The target is TniQ from Magnetospirillum sp. XM-1, possibly a single domain of it; TniQ proteins are known for their roles in DNA transposition. The site is a mostly greasy surface. One side is the strand residues I95, H98 and V100 with F96 and M104 nearby, and the other is a long loop running from L129 through F132, I133, A134 and P136 to R139 and I141. E126 and R139 add charge.

Target sequence: MDGSKLKNLPMILPGTPPPIKGESLNGYLLRLSELNGYANLPQLLKIAGYKGAPYWYKPGIGDRIASLIGMSSDEFKAMSYDRGSKASSRTKAQIFGHDVSYTMLDVTNPKICPACVVDNGYIKSEWDLTSFIACPDHRTILLSRCPHCERKLSWRRPGLLTCACQRPSGRFLNQVNRL

The binder is a 66-residue minibinder that lays two helices on this site. Helix 1 carries L10, A13, T16, I17 and L20 along the loop. Helix 2 carries K36 and L40 near I133 and S131, and Y42, I43 and F47 near M104, H98 and V100.

Starting design: MFSSSIISSLIKAAKTISELLKTSKDKKTYKKLKKKLKQLLYILLKFSSDSDDFKEIKKINKEYFE

Modelled complex:
């Protein structure tokens, strides 16, 4: 078989539990990346042929990512914050069924409630909203920076509660939340 | 229209920010929280469809912005 055909063969990750209701798309991809032992989300996305930032996924690449994670393209699209549905302006996105300013989302820098992630095991989609900065369940401001290295949290981090600066110890956001 | 579960979550977050505003000691933090509350209430006023939700949203808005 031609080596180029082998490079293009679709594959499904070994562990693909379904997304949780209300889960952030990038949160889900990060959870799958962590579950399957990838160093970070970009490493997972590279398997689907995507080298860009984990922000907005165009339909073609979205279909590849969906195939990789055992999800239909329709299910993947339903979790997406769709910019490409003919928003007449680059400033619009379809968010929860409405055409609104894409600045209402922060797809670049996640915010999380570490206690919710410990309790529930996932990142909520409403945390992707720019104005959603507090966790009502734990009555705290959402964490937006690593408490050890002070960098903004990133979708490029190793896991849901892990920052790259914590690498050898494995101690990360969860331990800080206990203080 | 936003789902009822998302609207409920946004209302709860607005209430949480309102509580944090009452105890904020730092002017910079207070201004940031108030700005985010205004943005969140804008979403809620525009996309909420439930009259009880409107009542709650307007109550918070009146407290901080009227």
């Amino acid at each position: 078989m031609d080596g180029s055909k082998l490079k293009n063969l679709p594959m499904i990750l070994p562990g693909t539990p379904p997304p949780i209701k209300g889960e952030s798309l990038n949160g889900y991809l990060l959870r799958l990346s962590e579950l399957n032992g990838y160093a970070n989300l970009p490493q997972l996305l590279k398997i689907a042929g995507y080298k860009g930032a984990p922000y907005w996924y165009k339909p073609g690449i979205g279909d590849r990512i969906a195939s990789l994670i055992g999800m239909s393209s329709d299910e993947f699209k339903a979790m997406s914050y769709d910019r490409g549905s003919k928003a007449s302006s680059r400033t619009k996105a379809q968010i929860f069924g409405h055409d609104v300013s894409y600045t209402m989302l922060d797809v670049t820098n996640p915010k999380i409630c570490p206690a919710c992630v410990v309790d529930n095991g996932y990142i909520k989609s409403e945390w992707d909203l720019t104005s959603f900065i507090a966790c009502p369940d734990h009555r705290t401001i959402l964490l937006s920076r690593c408490p050890h290295c002070e960098r903004k949290l990133s979708w490029r981090r190793p896991g849901l509660l892990t920052c790259a600066c914590q690498r050898p110890s494995g101690r990360f956001l969860n331990q800080v939340n206990r203080l | 229209m936003f789902s009822s579960s998302i609207i409920s979550s946004l209302i709860k977050a607005a209430k949480t920010i309102s509580e944090l505003l009452k105890t904020s000691k730092d002017k910079k933090t207070y201004k940031k929280l108030k700005k985010k509350l205004k943005q969140l209430l804008y979403i809620l006023l525009k996309f909420s469809s439930d009259s009880d939700d409107f009542k709650e949203i307007k109550k918070i808005n009146k407290e901080y912005f009227e």

Nothing here has been tested in the laboratory: the structures are computed, and so is every effect on binding. Each step tries one or more mutations on the best design so far, and a step's mutations are kept only if the prediction improves.

Step 1: K36D

What happens when the positive K36 on helix 2 becomes a shorter, negative D? The mutation is predicted to weaken binding greatly, so K36 stays. Both side chains lie against the target's I133, but D is short and charged, which probably makes it poorer cover for a greasy residue than the long chain of K. Elsewhere, the binder's Q39 gains an H-bond to S131, while T16 loses P136 and R139 and F47 loses V100.

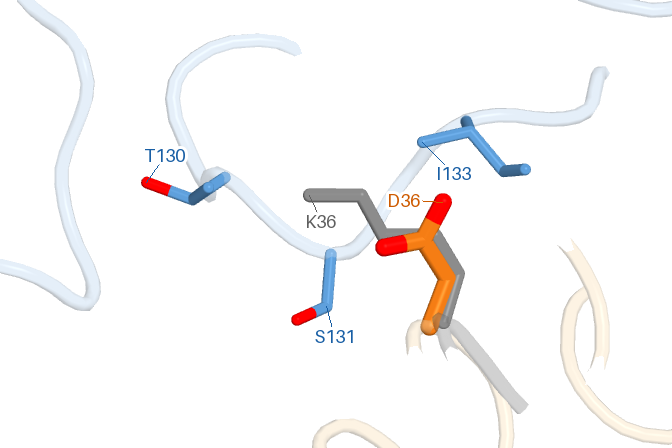
K36D in close-up, with the old side chain gray, the new one orange, and target residues T130, S131 and I133 blue. The close-ups each come from a single predicted structure, whose polar contacts are dashed; the text follows the consensus of the predictions, so the two can differ.

Step 2: L20E

R139 of the target is positive. Does a negative side chain at position 20 of helix 1 exploit it? Predicted binding is much reduced, and L20 is kept. E20 does form a salt bridge with R139 and touches L179, but L20's contact with I141 is gone, and T16 loses A134, P136 and R139. The likely reason is that a charged group sits poorly where a greasy one was covering I141, and the salt bridge does not make up for it.

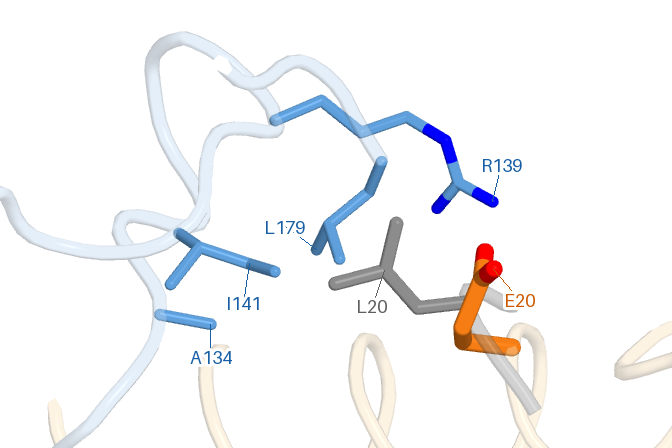
L20E in close-up, with target residues A134, R139, I141 and L179.

Step 3: F2L + A13I + L20K

Can three mutations along the helix 1 side, two of them greasy-for-greasy and one bringing a positive charge, do better together? The trio is predicted to be very harmful and is dropped. L2 keeps F96 but loses H98. I13 reaches A134 and P136 as well as F132, while K20 trades I141 for L179. The binder also shifts on the target, and S9 loses its H-bond to E126. With so much moving at once, no single mutation can be blamed, though K20 again puts charge in place of a greasy side chain.

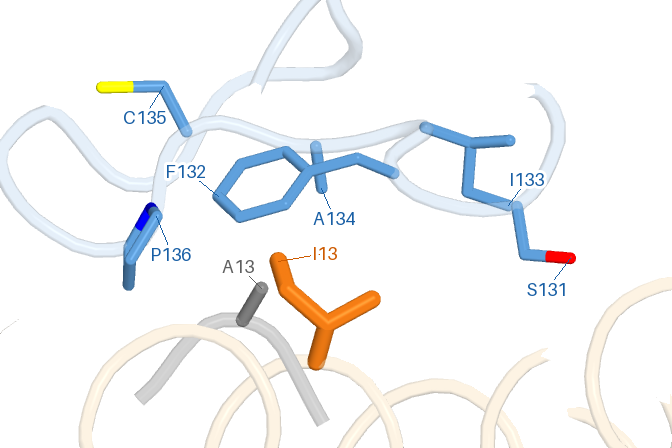
A13I in close-up, with target residues S131, F132, I133, A134, C135 and P136.

Step 4: K12R + E19D + F47H

Here two mutations on helix 1 preserve charge, and one on helix 2 swaps F for the more polar H. Is the set an improvement? It is predicted to bind worse, and the best design so far stands. The charged pair looks good on paper: R12 keeps P136 and adds a salt bridge with D137, and D19 forms one with R139. H47, however, has only a marginal contact with H98 and none with V100. That lost greasy cover may outweigh the new charge pairs, but the three are not tested apart.

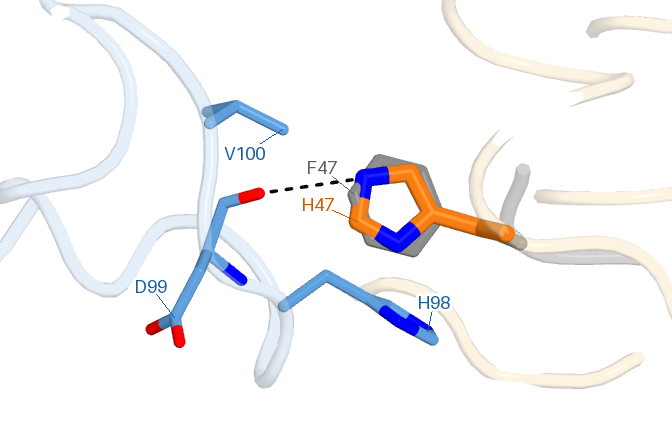
F47H in close-up, with target residues H98, D99 and V100.

Step 5: L20Q + K36M + F47Y

What if position 20 turns polar without charge, position 36 turns greasy, and position 47 gains a hydroxyl? The combination is predicted to destabilize the complex severely, and none of it is kept. The model gives no reliable placement for this variant, so its contacts cannot be read, and the result cannot be assigned to any one mutation.

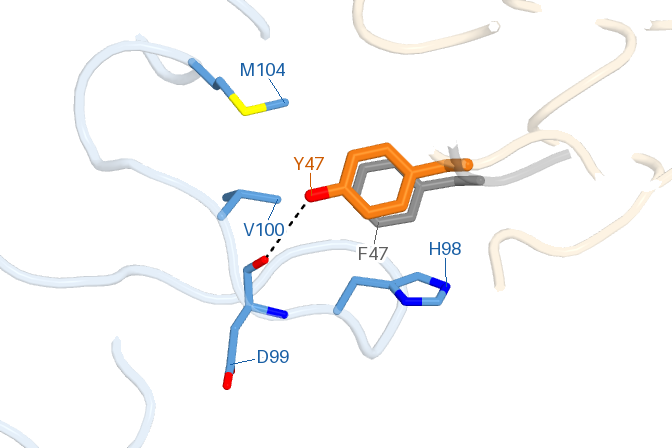
F47Y in close-up, with target residues H98, D99, V100 and M104.

Step 6: K12N

Does K12 on helix 1 need its long, charged side chain? Apparently not: K12N is predicted to strengthen binding, and N12 joins the best design so far. Both K12 and N12 lie against P136, and no other contact changes, so the contacts do not explain the gain.

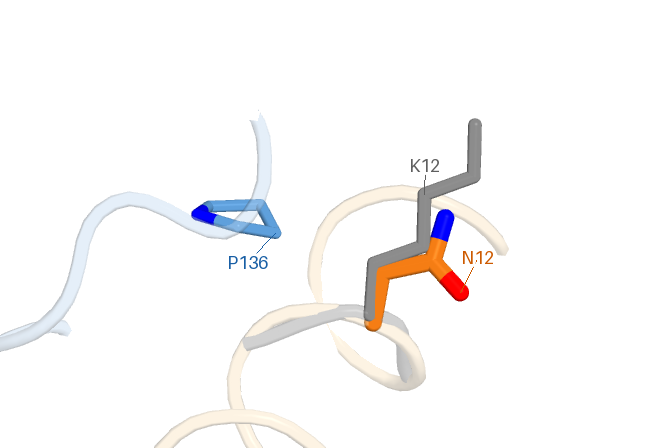
K12N in close-up, with target residue P136.

Step 7: L40Q

With N12 in place, can a polar Q replace greasy L40 on helix 2? The mutation alone is predicted to be very harmful, and L40 remains. This is a surprise, because L40 only grazes S131, whereas Q40 lies against it and adds an H-bond. The contacts do not account for the result, a reminder that a new H-bond is no guarantee of better predicted binding.

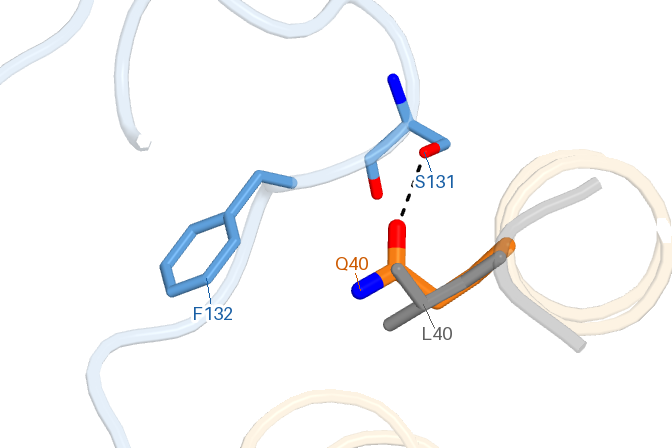
L40Q in close-up, with target residues S131 and F132.

Step 8: T16A + Y42H + F47L

How does the interface fare when three side chains are trimmed or made more polar across both helices? Predicted binding is much reduced, and the trio is rejected. A16 keeps P136 but loses A134 and R139. H42 has no steady contact where Y42 covered M104. L47 holds H98 and picks up F96, but loses V100. Less cover at several places is a plausible cause, with the shares of the three unknown.

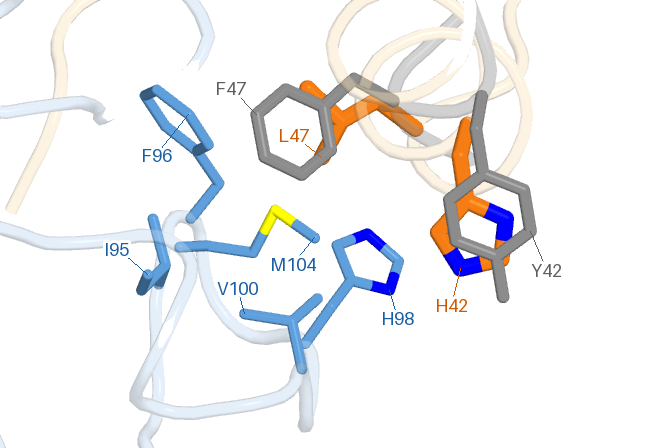
F47L and Y42H in close-up, with target residues I95, F96, H98, V100 and M104.

Step 9: L10M + L20R + K36R

Do a greasy swap at position 10 and two R side chains, at positions 20 and 36, suit the site? The set is predicted to bind far worse, so it is not carried forward. M10 keeps F132 and adds L129, and R36 stays on I133. R20 gives up I141 for an H-bond to the backbone of R139. Placing a positive charge beside the positive R139 is a likely cost, though the three mutations are not separated.

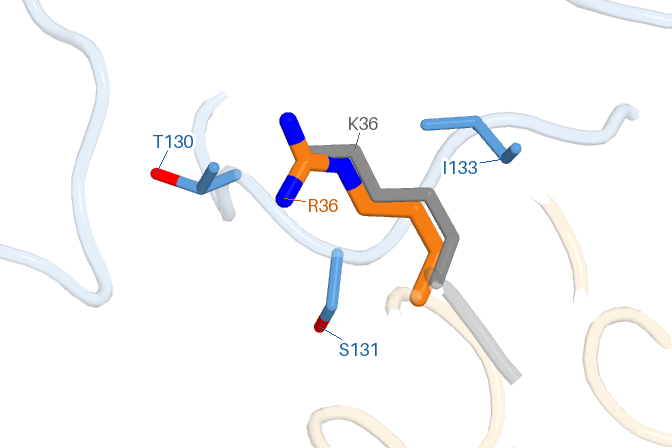
K36R in close-up, with target residues T130, S131 and I133.

Step 10: A13G + Y42E + F47L

Now A13 shrinks to G, Y42 becomes a negative E, and F47 becomes L. How much does this cost? Predicted binding is about unchanged, and with no gain the best design so far stays as it is. G13 only grazes F132 and P136, E42 has no steady contact in place of M104, and L47 keeps H98 but not V100. In return, L33 reaches I133 and K36 reaches S131, which may offset the losses.

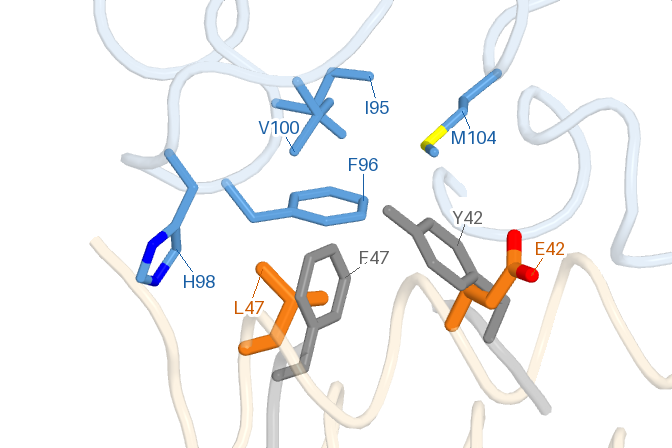
F47L and Y42E in close-up, with target residues I95, F96, H98, V100 and M104.

Step 11: A13S

Is there room for a small hydroxyl at position 13, in the middle of helix 1? S13 is predicted to weaken binding, and A13 is retained. S13 stays against F132 and its side chain makes an H-bond to the backbone of A134, yet T16 loses R139. A polar group in a largely greasy spot may cost more than that H-bond returns.

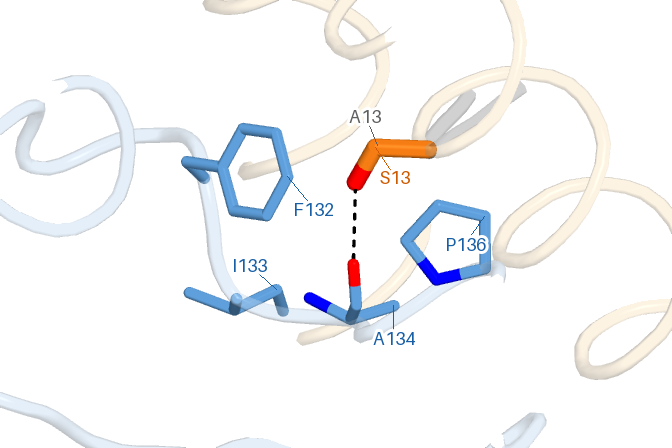
A13S in close-up, with target residues F132, I133, A134 and P136.

Step 12: S4A + L20F + L40Q

L40Q returns, this time beside a larger aromatic at position 20 and a small change at position 4. Does the company matter? The trio is predicted to bind better, and A4, F20 and Q40 all enter the best design so far. Position 4 has no steady contact before or after. F20 reaches R139, T140, I141, R178 and L179, where L20 met only I141, and Q40 makes an H-bond to S131 and also touches F132. Since L40Q alone fares far worse on the same background, the gain depends on its partners; the broad greasy face of F20 is the likeliest source, though L20F is not tried alone.

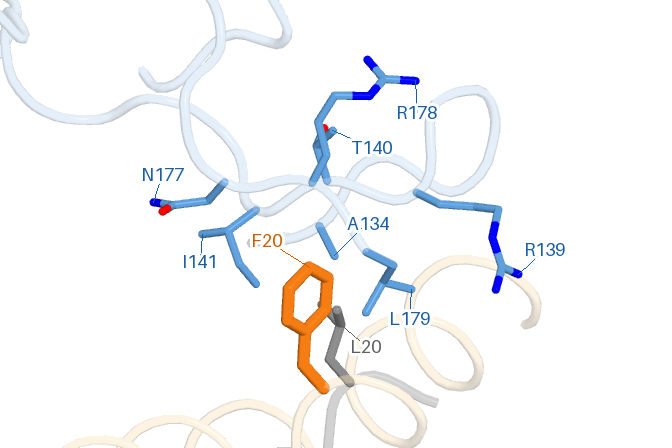
L20F in close-up, with target residues A134, R139, T140, I141, N177, R178 and L179.

Step 13: T16K + L33F + I43Q

Can the improved design take a long positive side chain at position 16, a larger aromatic at 33 and a polar one at 43? Together they are predicted to be very harmful, and all three are discarded. The model finds no dependable placement for the variant, so there are no new contacts to interpret. What is at stake is clear from before: T16 touches A134 and R139, and I43 covers M104.

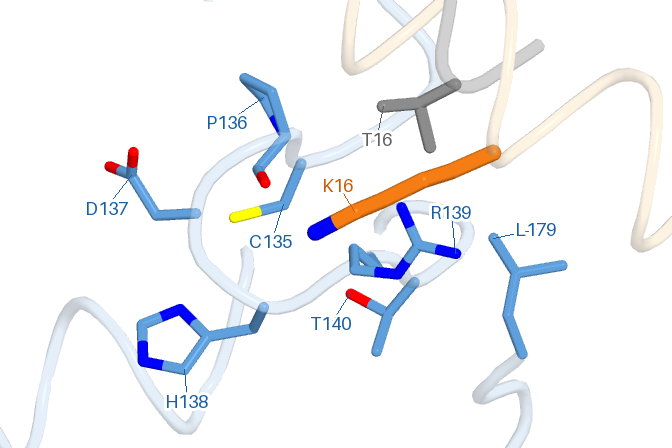
T16K in close-up, laid onto the earlier design's pose, with target residues C135, P136, D137, H138, R139, T140 and L179.

Step 14: S3E + A13S + F47L

What does a negative charge near the start of the chain do alongside two mutations seen before, A13S and F47L? The set is predicted to destabilize the complex, and the best design so far is unchanged. E3 pairs with K21 of the binder itself, not with the target. S13 repeats its H-bond to the backbone of A134, while L47 keeps H98 but loses I95 and V100. A13S is also unfavorable alone, so it may contribute here, but the share of each mutation is open.

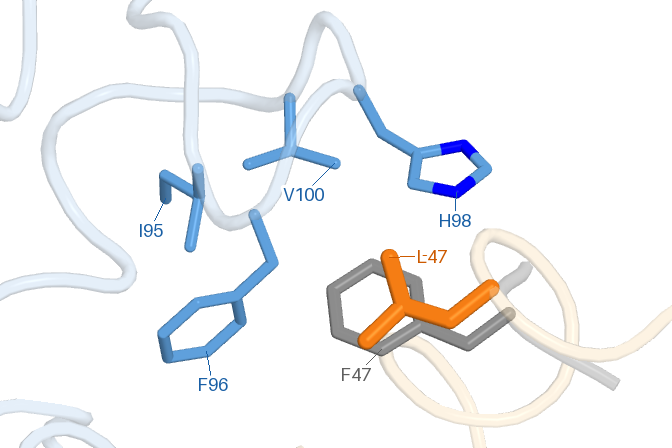
F47L in close-up, with target residues I95, F96, H98 and V100.

Step 15: S3E

Taken alone, is S3E a help or a burden? It is predicted to be harmless, leaving binding about the same, so S3 stays. E3 now makes an H-bond to the target's H98, where S3 has no steady contact. That extra contact brings no predicted gain.

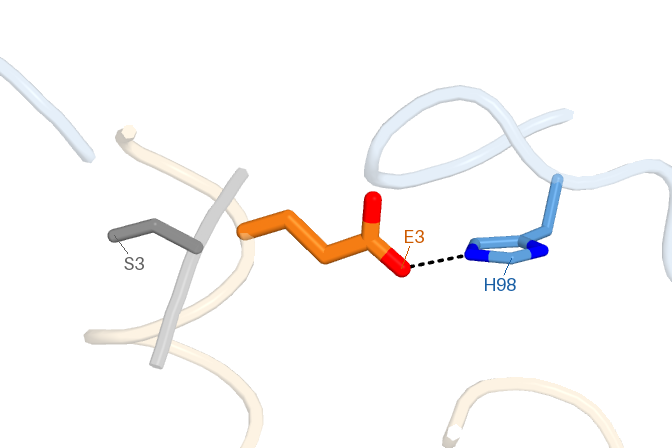
S3E in close-up, with target residue H98.

Step 16: F20E

How much rests on the aromatic at position 20? Replacing F20 with E is predicted to weaken binding greatly, and F20 is kept. E20 touches only I141, losing R139, T140, R178 and L179. As in step 2, a charged side chain probably cannot replace greasy cover here.

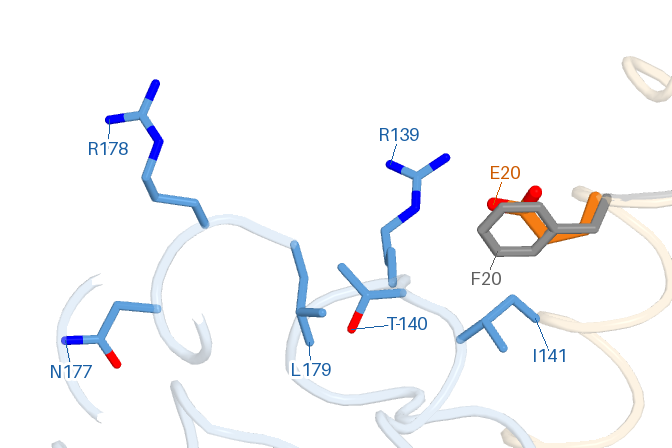
F20E in close-up, with target residues R139, T140, I141, N177, R178 and L179.

Step 17: E19I + Q40F + K46N

Could greasier side chains at positions 19 and 40, with a neutral N at 46, add to the interface? The trio is predicted to bind worse and is not adopted. I19 loses the salt bridge with R139 and the contact with L179, and F40 keeps S131 and F132 without the H-bond. A13 and T16 gain P136, but T16 loses R139. Giving up a charge pair and an H-bond is a plausible cost, shared in unknown parts.

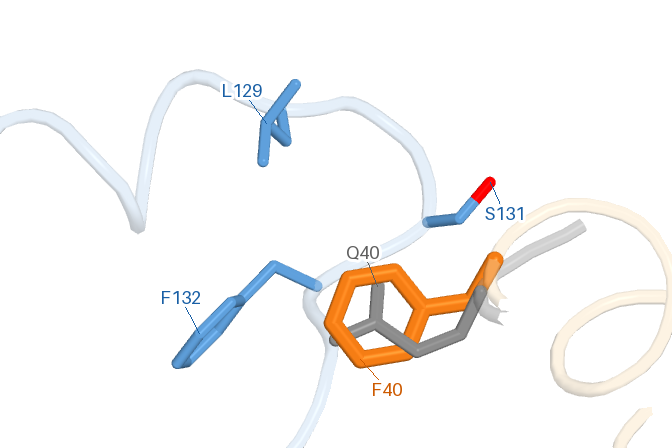
Q40F in close-up, with target residues L129, S131 and F132.

The best design overall is therefore the one reached at step 12. It carries S4A, K12N, L20F and L40Q, and is predicted to bind better than the starting design.

Final design: MFSASIISSLINAAKTISEFLKTSKDKKTYKKLKKKLKQQLYILLKFSSDSDDFKEIKKINKEYFE

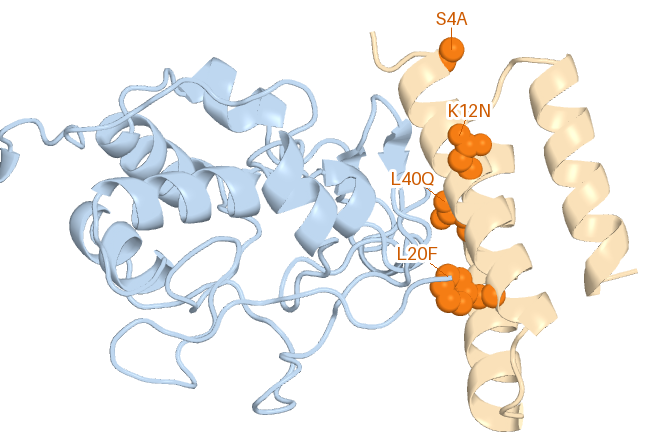
The whole final complex, with the target pale blue, the binder pale orange, and the side chains that differ from the start shown as orange spheres.

What does this target want from a binder? The predictions favor a greasy helix 1 laid along the loop from L129 to I141. Position 20 matters most clearly: it wants a large greasy side chain, with F in the best design, and E is strongly unfavorable there both times it is tried alone. K, R and Q appear only in failing sets. Position 13 favors a small side chain without a hydroxyl; A is best, S is worse, and G is tolerated in one set. L10 and I17 cover F132 and I133, T16 sits by A134 and R139, and N is preferred to K at position 12.

Charge belongs at the edges, where E19 can pair with R139 and S9 can make an H-bond to E126. On helix 2, K36 is preferred to D beside I133. Q40 is favored only alongside the step 12 partners. Y42 and I43 cover M104, and F47 covers I95, H98 and V100; replacing F47 never improves a prediction, but it is never replaced alone, and one set with L47 and E42 is about neutral. Above all, avoid trading greasy cover for charge at position 20, and do not count on a new H-bond or salt bridge to repay lost cover.